# Mutations in a nanobody directed at a GCN5-related N-acetyltransferase

The target is a GCN5-related N-acetyltransferase from *Thermanaerovibrio acidaminovorans*, possibly one domain of the full protein.

Target sequence: MLSVKFKLLSPDDVGPDYVAWMNDPDVTRYLECRFRSYTEEDLRGFVRAMVDSGNNFLFGIYDGEKHVGNIKIGNVDWKHRYGDLGLVIGLKEYWGRGVATKAIDYCCSYAKCELGLRKLFAGIYDGNVGSLRAFLKCGFSKAGVLKEHRICGGTYVDELIVERLL

Starting nanobody (VHH): QVQLVESGGGSVQAGGSLRLSCAASGYTGEMVTTAWFRQAPGKGDERVAVILMRSGYTNYADSVKGRFTISQDNAKNTVYLQMNSLKPEDTALYYCASVFQGSDGKQPLNWGQGTQVTVSS

Structure prediction before any mutation:
């Protein structure tokens, strides 16, 4: 039985696994971060910016002490009370084991119960069927399609928008 | 049913301090989050501060960091905004908004009418 825990990251939580999977093109294929490489210092700076923003809540996903991925409730609007979700499962041995579903469920609960948000949404590159299935299992529904919105694999692909009222 | 009332506004000279209160009355569930906003003449709304009631997490707009402090008194269903080292640029209508956890599972958002803060040269 896979049991993962969630923790709001601090800059001190940036370790070699996090650096490695943010620079692995297989991991970042469907992520906007794939267009650059990252040092440990870059990622510490990113995490510090998230902590300081007041609009982004970046969680590490852990199996015991192993940092397996991140999920972020991002771009929170405190007036309209919504945010978006983005995640990465950085360790490939954890793919296809329900980690994404557990992380999305955790963030939906956190967004409602801790942040008082009424809605979350996410953009999913067309072709990222695993991510889409995870969101659908978590009660998200398709809200729209942004045609040819992202570059992926040398071509333009659609971005699917999913949403959930909490 | 739930009413939010702001108080503590007024006129003060630059460098002075004011403490705003955002008090809930009527039947309420647990407060989940409270944010303070301000609207200055000719400008859009600015989120000044936010507090997550359970964790105690707070965050501030860059324009007020180090000068303003948001805090809570759960026994009184009240959230405060301590404003120190006030500047003429802080002149605005200040209003709060709070999300409550209702017993019916709903999370209503409530707004106050606001309290005026005027900071003179």

The target site comprises helical residues D52, S53 and K112 to L115, strand residues F57 and R81, and loop residues G54, N55, W78, K79 and G116. Numbering runs sequentially along each chain, following no antibody scheme.

All structures and binding outcomes here are computational predictions, and none comes from an assay. Each trial mutates the best binder so far, called the template, and is compared with it.

## Trial 1: L109D

L109D, in CDR3, ranks higher and is carried forward. Leucine only rests against target R81, whereas aspartate keeps that contact and adds a salt bridge. The charge pairing probably outweighs the loss of binder T33's hydrogen bond to the same arginine.

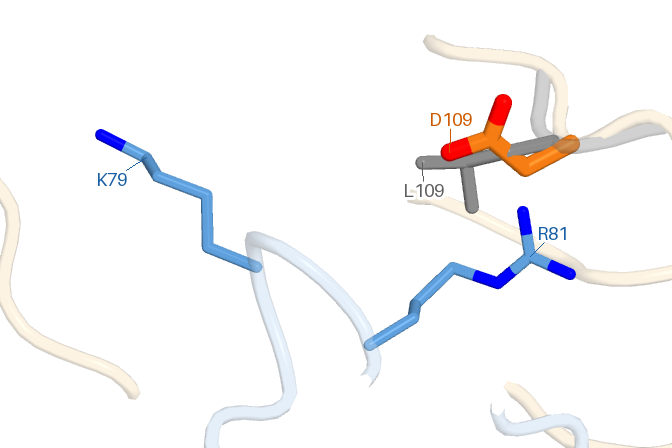
L109D is shown near target K79 and R81, with the old side chain gray, the new one orange and target residues blue. The close-ups each come from a single predicted structure, whose polar contacts are dashed; the text counts only contacts that most of the models share.

## Trial 2: V32L, T33A, G105D

With V32L and T33A in CDR1 and G105D in CDR3, the design is predicted to bind far worse. In the template, V32 and T33 contact target E114 and L115, respectively, and G105 grazes target K112. The variant cannot be placed reliably, so the cause is unresolved.

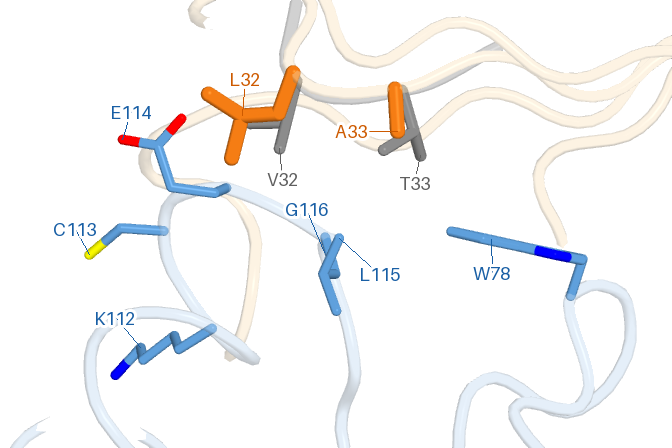
V32L and T33A are shown with target W78 and K112 to G116.

## Trial 3: T33P

T33P makes a poorer predicted binder. Proline keeps threonine's contact with target L115 and also reaches W78, so the contacts do not explain the decline. Its constrained backbone may suit CDR1 poorly.

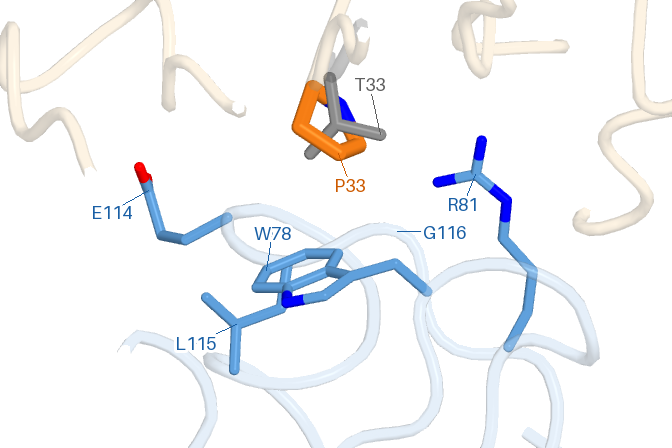
T33P is shown among target residues including W78, R81 and L115.

## Trial 4: V32N, Y57W, G105Y

The combination of V32N, Y57W (CDR2) and G105Y ranks lower. N32 trades packing against target E114 for a hydrogen bond to the C113 backbone. W57 contacts target G54 and F57 but lacks tyrosine's hydrogen bond to the target V51 backbone.

Y105 lies against target K112 and R118 and bonds to the K112 backbone, while binder Q107 loses its hold on that lysine, perhaps through competition. Binder T33 regains its bond to target R81. No single mutation can be blamed.

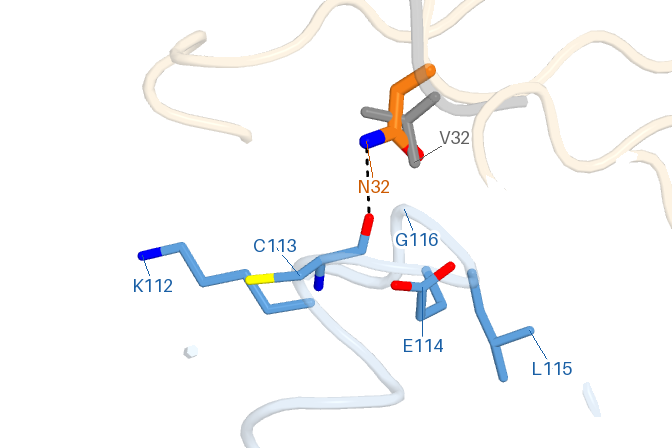
V32N is shown beside target K112 to G116.

## Trial 5: V32I, S55R, Y57H

Together, V32I, S55R and Y57H give a better predicted binder, which becomes the template. In CDR2, R55 replaces a serine with no stable contact and takes over the salt bridge to target E114 from binder R54. H57 gives up tyrosine's contacts with target V51 and F57, and I32 only skims target K112 to G116, where valine packed against E114. These exchanges do not clearly explain the gain.

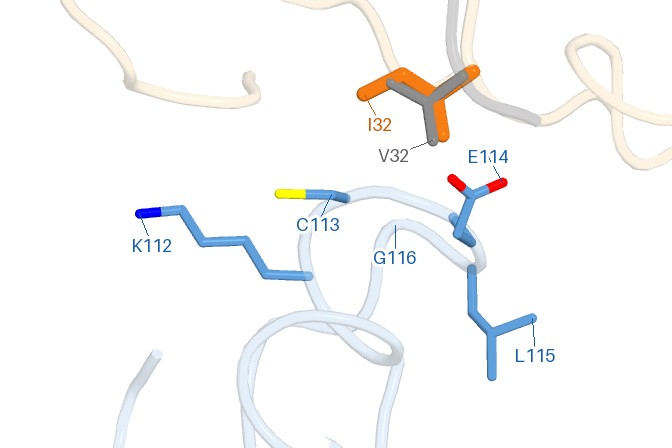
V32I is shown alongside target K112 to G116.

## Trial 6: I32V

The reversion I32V ranks lower, so isoleucine stays. Both side chains merely brush target K112 to G116. The trial isolates a benefit from isoleucine that the contacts leave unexplained, although its extra methyl group might help support CDR1.

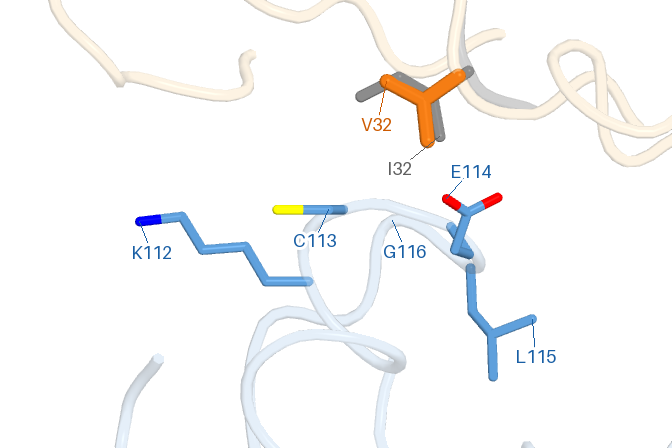
I32V is shown with target K112 to G116.

## Trial 7: G105L, P108D, D109S

A variant carrying G105L, P108D and D109S in CDR3 is predicted to bind worse. S109 forfeits the salt bridge to target R81, and D108, lacking even proline's faint contact there, does not replace it. L105 settles against target K112 as binder Q107 loses its contacts with it, and binder I32 gains packing against target E114. The lost polar interactions plausibly outweigh the added packing.

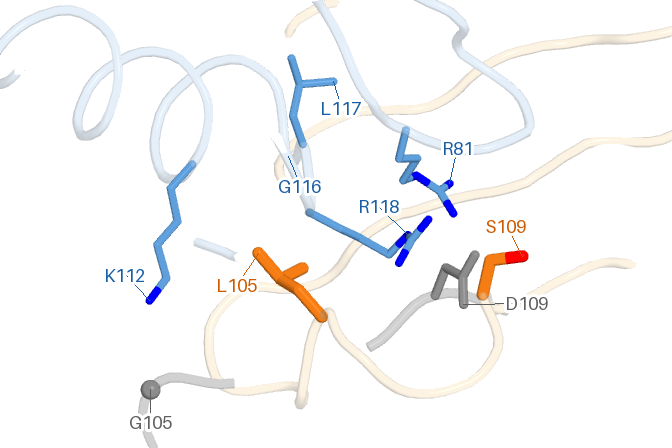
G105L and D109S are shown near target R81 and K112, with the old binder superposed on the new pose.

## Trial 8: V50F, L52M

V50F with L52M, both in CDR2, ranks far lower. F50 contacts target W78, as valine does. M52 keeps target L115 but exchanges leucine's other partners, F57 and W78, for Y110 and E114. This hydrophobic patch may prefer compact, branched side chains, though the two effects are not separated.

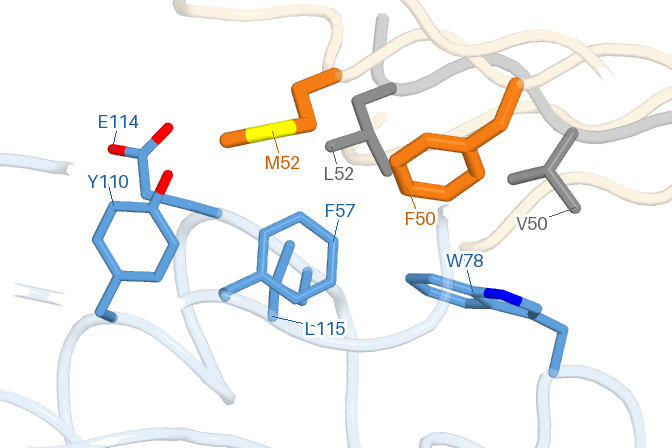
V50F and L52M are shown with target F57, W78, Y110, E114 and L115.

## Trial 9: R55S, D109L

Restoring two starting residues through R55S and D109L yields a much poorer predicted binder. The salt bridges to target E114 and R81 both disappear, although binder L109 still touches the arginine. This agrees with the preference for aspartate in trial 1.

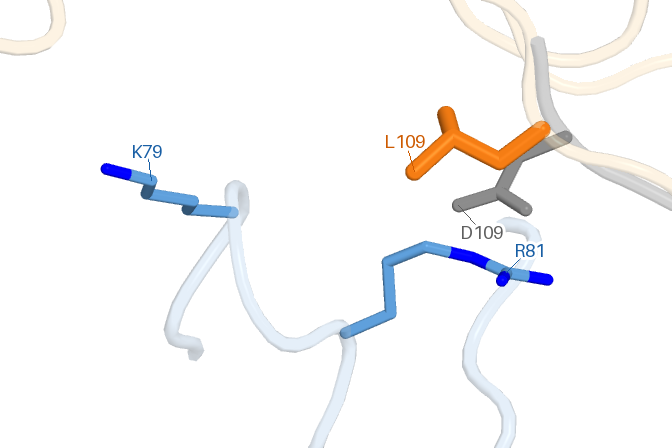
D109L is shown beside target K79 and R81.

## Trial 10: T33V, Q107L

With T33V and Q107L, the design is predicted to bind better, and both enter the template. V33 adds target W78 to the existing L115 contact. L107 loses glutamine's hydrogen bond to the target K112 backbone but still lies against that lysine and keeps its own backbone bond to target R81. Better nonpolar packing is a plausible reason, at either position or both.

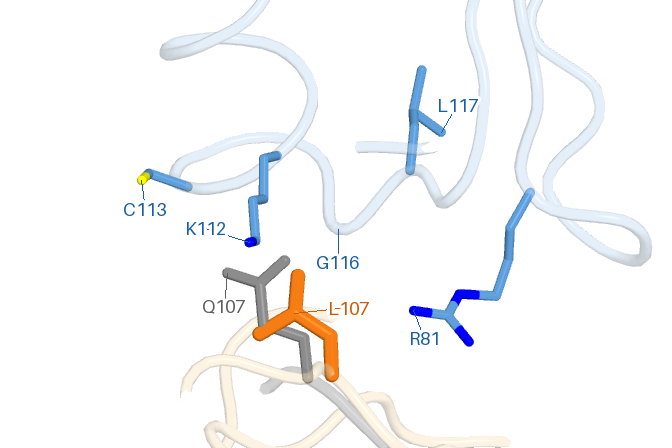
Q107L is shown among target residues including R81 and K112.

## Trial 11: R54H

R54H, in CDR2, ranks lower. Arginine hydrogen-bonds to the target C113 backbone, whereas histidine contacts and bonds to target E114. Arginine's reach or positive charge may better suit this acidic stretch of helix.

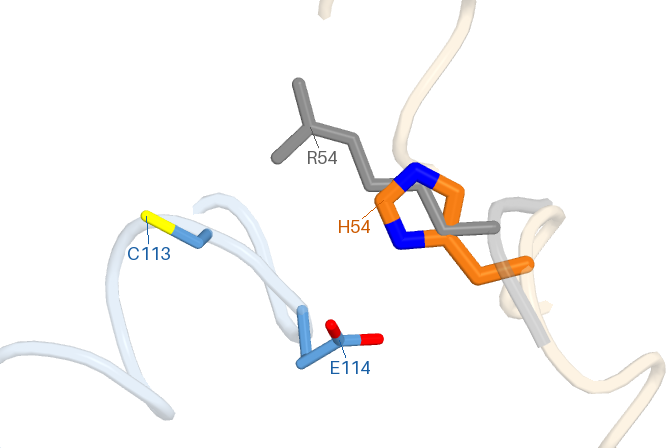
R54H is shown with target C113 and E114.

## Trial 12: R54L, R55H, L107Y

Combining R54L, R55H and L107Y produces a far poorer predicted binder. The mutations remove the arginines that engage target C113 and E114 and enlarge the side chain beside target K112. No reliable complex emerges, so the new contacts are unknown.

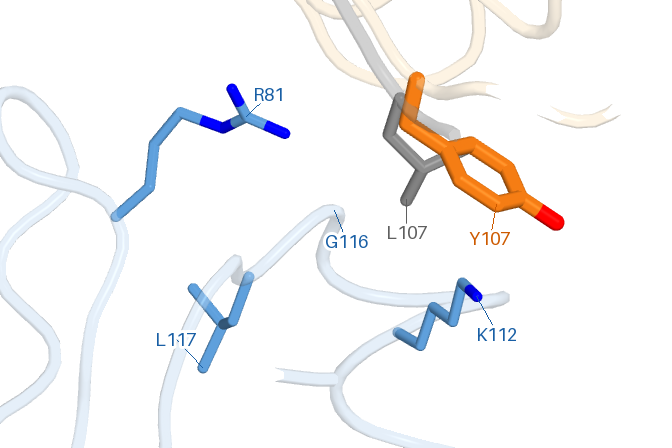
L107Y is shown near target R81 and K112, with the variant superposed on the template's pose.

## Trial 13: R55S, G105L

The pair R55S and G105L ranks far lower. In the template, R55 pairs with target E114, and the G105 backbone hydrogen-bonds to target K112. Replacing glycine might disturb that backbone geometry, but the variant's placement is too uncertain to tell.

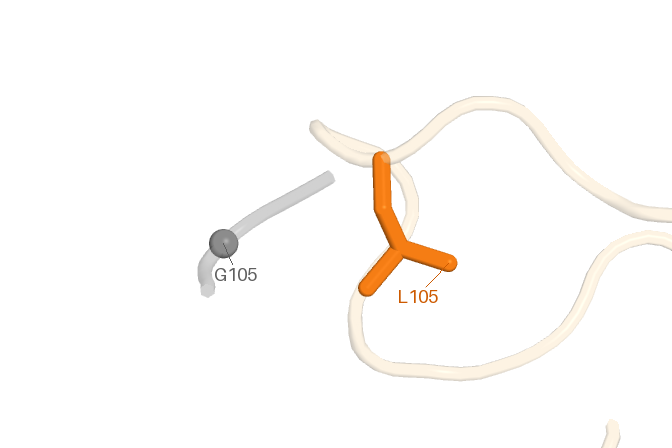
G105L is shown with the variant superposed on the template's pose and no target residue near enough to draw.

## Trial 14: R54L, R55K

The variant with R54L and R55K is predicted to bind much worse. The hydrogen bond to target C113 and the salt bridge to E114 are lost, and both new residues only graze the glutamate. One lysine apparently cannot stand in for the two arginines.

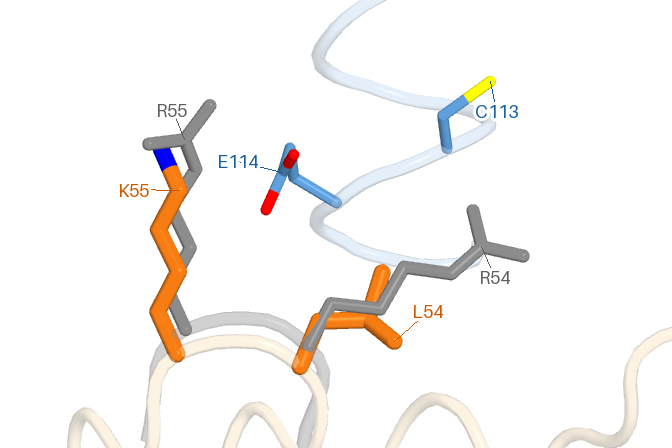
R54L and R55K are shown beside target C113 and E114.

## Trial 15: V33T, R55S

V33T with R55S ranks about level with the template, which is retained. T33 keeps the contact with target W78 and swaps packing against L115 for a hydrogen bond to its backbone. S55 loses the salt bridge to target E114, suggesting that the bridge is dispensable here or that the new bond compensates.

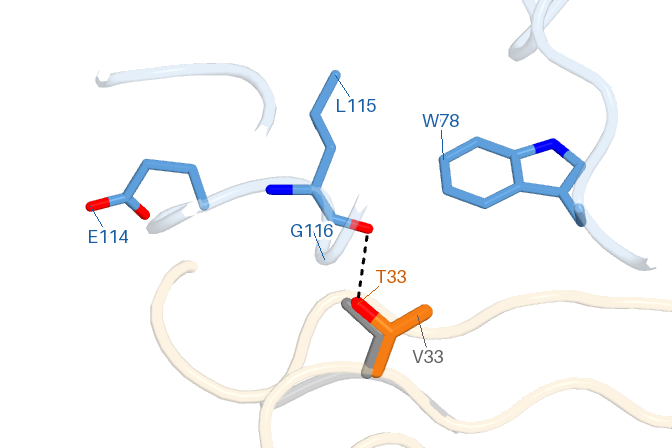
V33T is shown with target W78, E114, L115 and G116.

## The design with V32I, T33V, S55R, Y57H, Q107L and L109D

The best design overall comes from trial 10. It ranks far higher than the starting nanobody, and its interface is modelled with confidence.

Final sequence: QVQLVESGGGSVQAGGSLRLSCAASGYTGEMIVTAWFRQAPGKGDERVAVILMRRGHTNYADSVKGRFTISQDNAKNTVYLQMNSLKPEDTALYYCASVFQGSDGKLPDNWGQGTQVTVSS

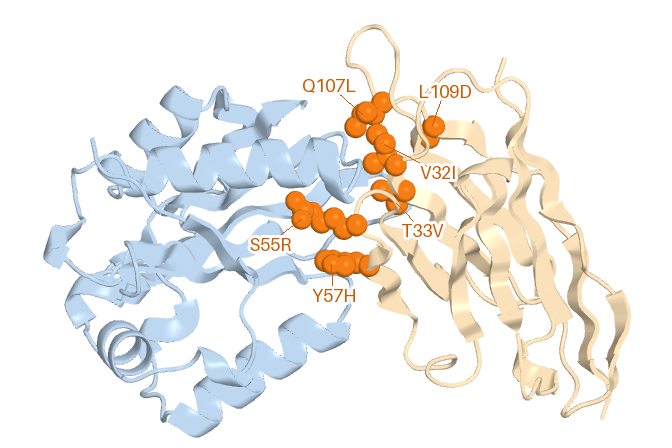
The final complex is shown with the target pale blue, the binder pale orange and side chains that differ from the start as orange spheres.

The predictions favor a hydrophobic center flanked by complementary charges. Binder V33, F37, V50 and L52 gather around target W78, with the leucine also reaching target F57 and L115. Binder framework residues F37, D45 and W111, never varied, engage target K79.

At the edges, the favored binder has aspartate at 109 facing target R81, arginine at 54 reaching the target C113 backbone, and isoleucine rather than valine at 32. Single mutations support all three. Evidence for binder G105 and L107 beside target K112, and for binder R55 opposite target E114, comes only from combinations, and serine at 55 is tolerated alongside threonine at 33 in the final background.

The predictions argue against proline at binder position 33, phenylalanine at 50 combined with methionine at 52, and replacing both CDR2 arginines. Every variant that replaces binder G105 also ranks lower, although each carries other mutations too.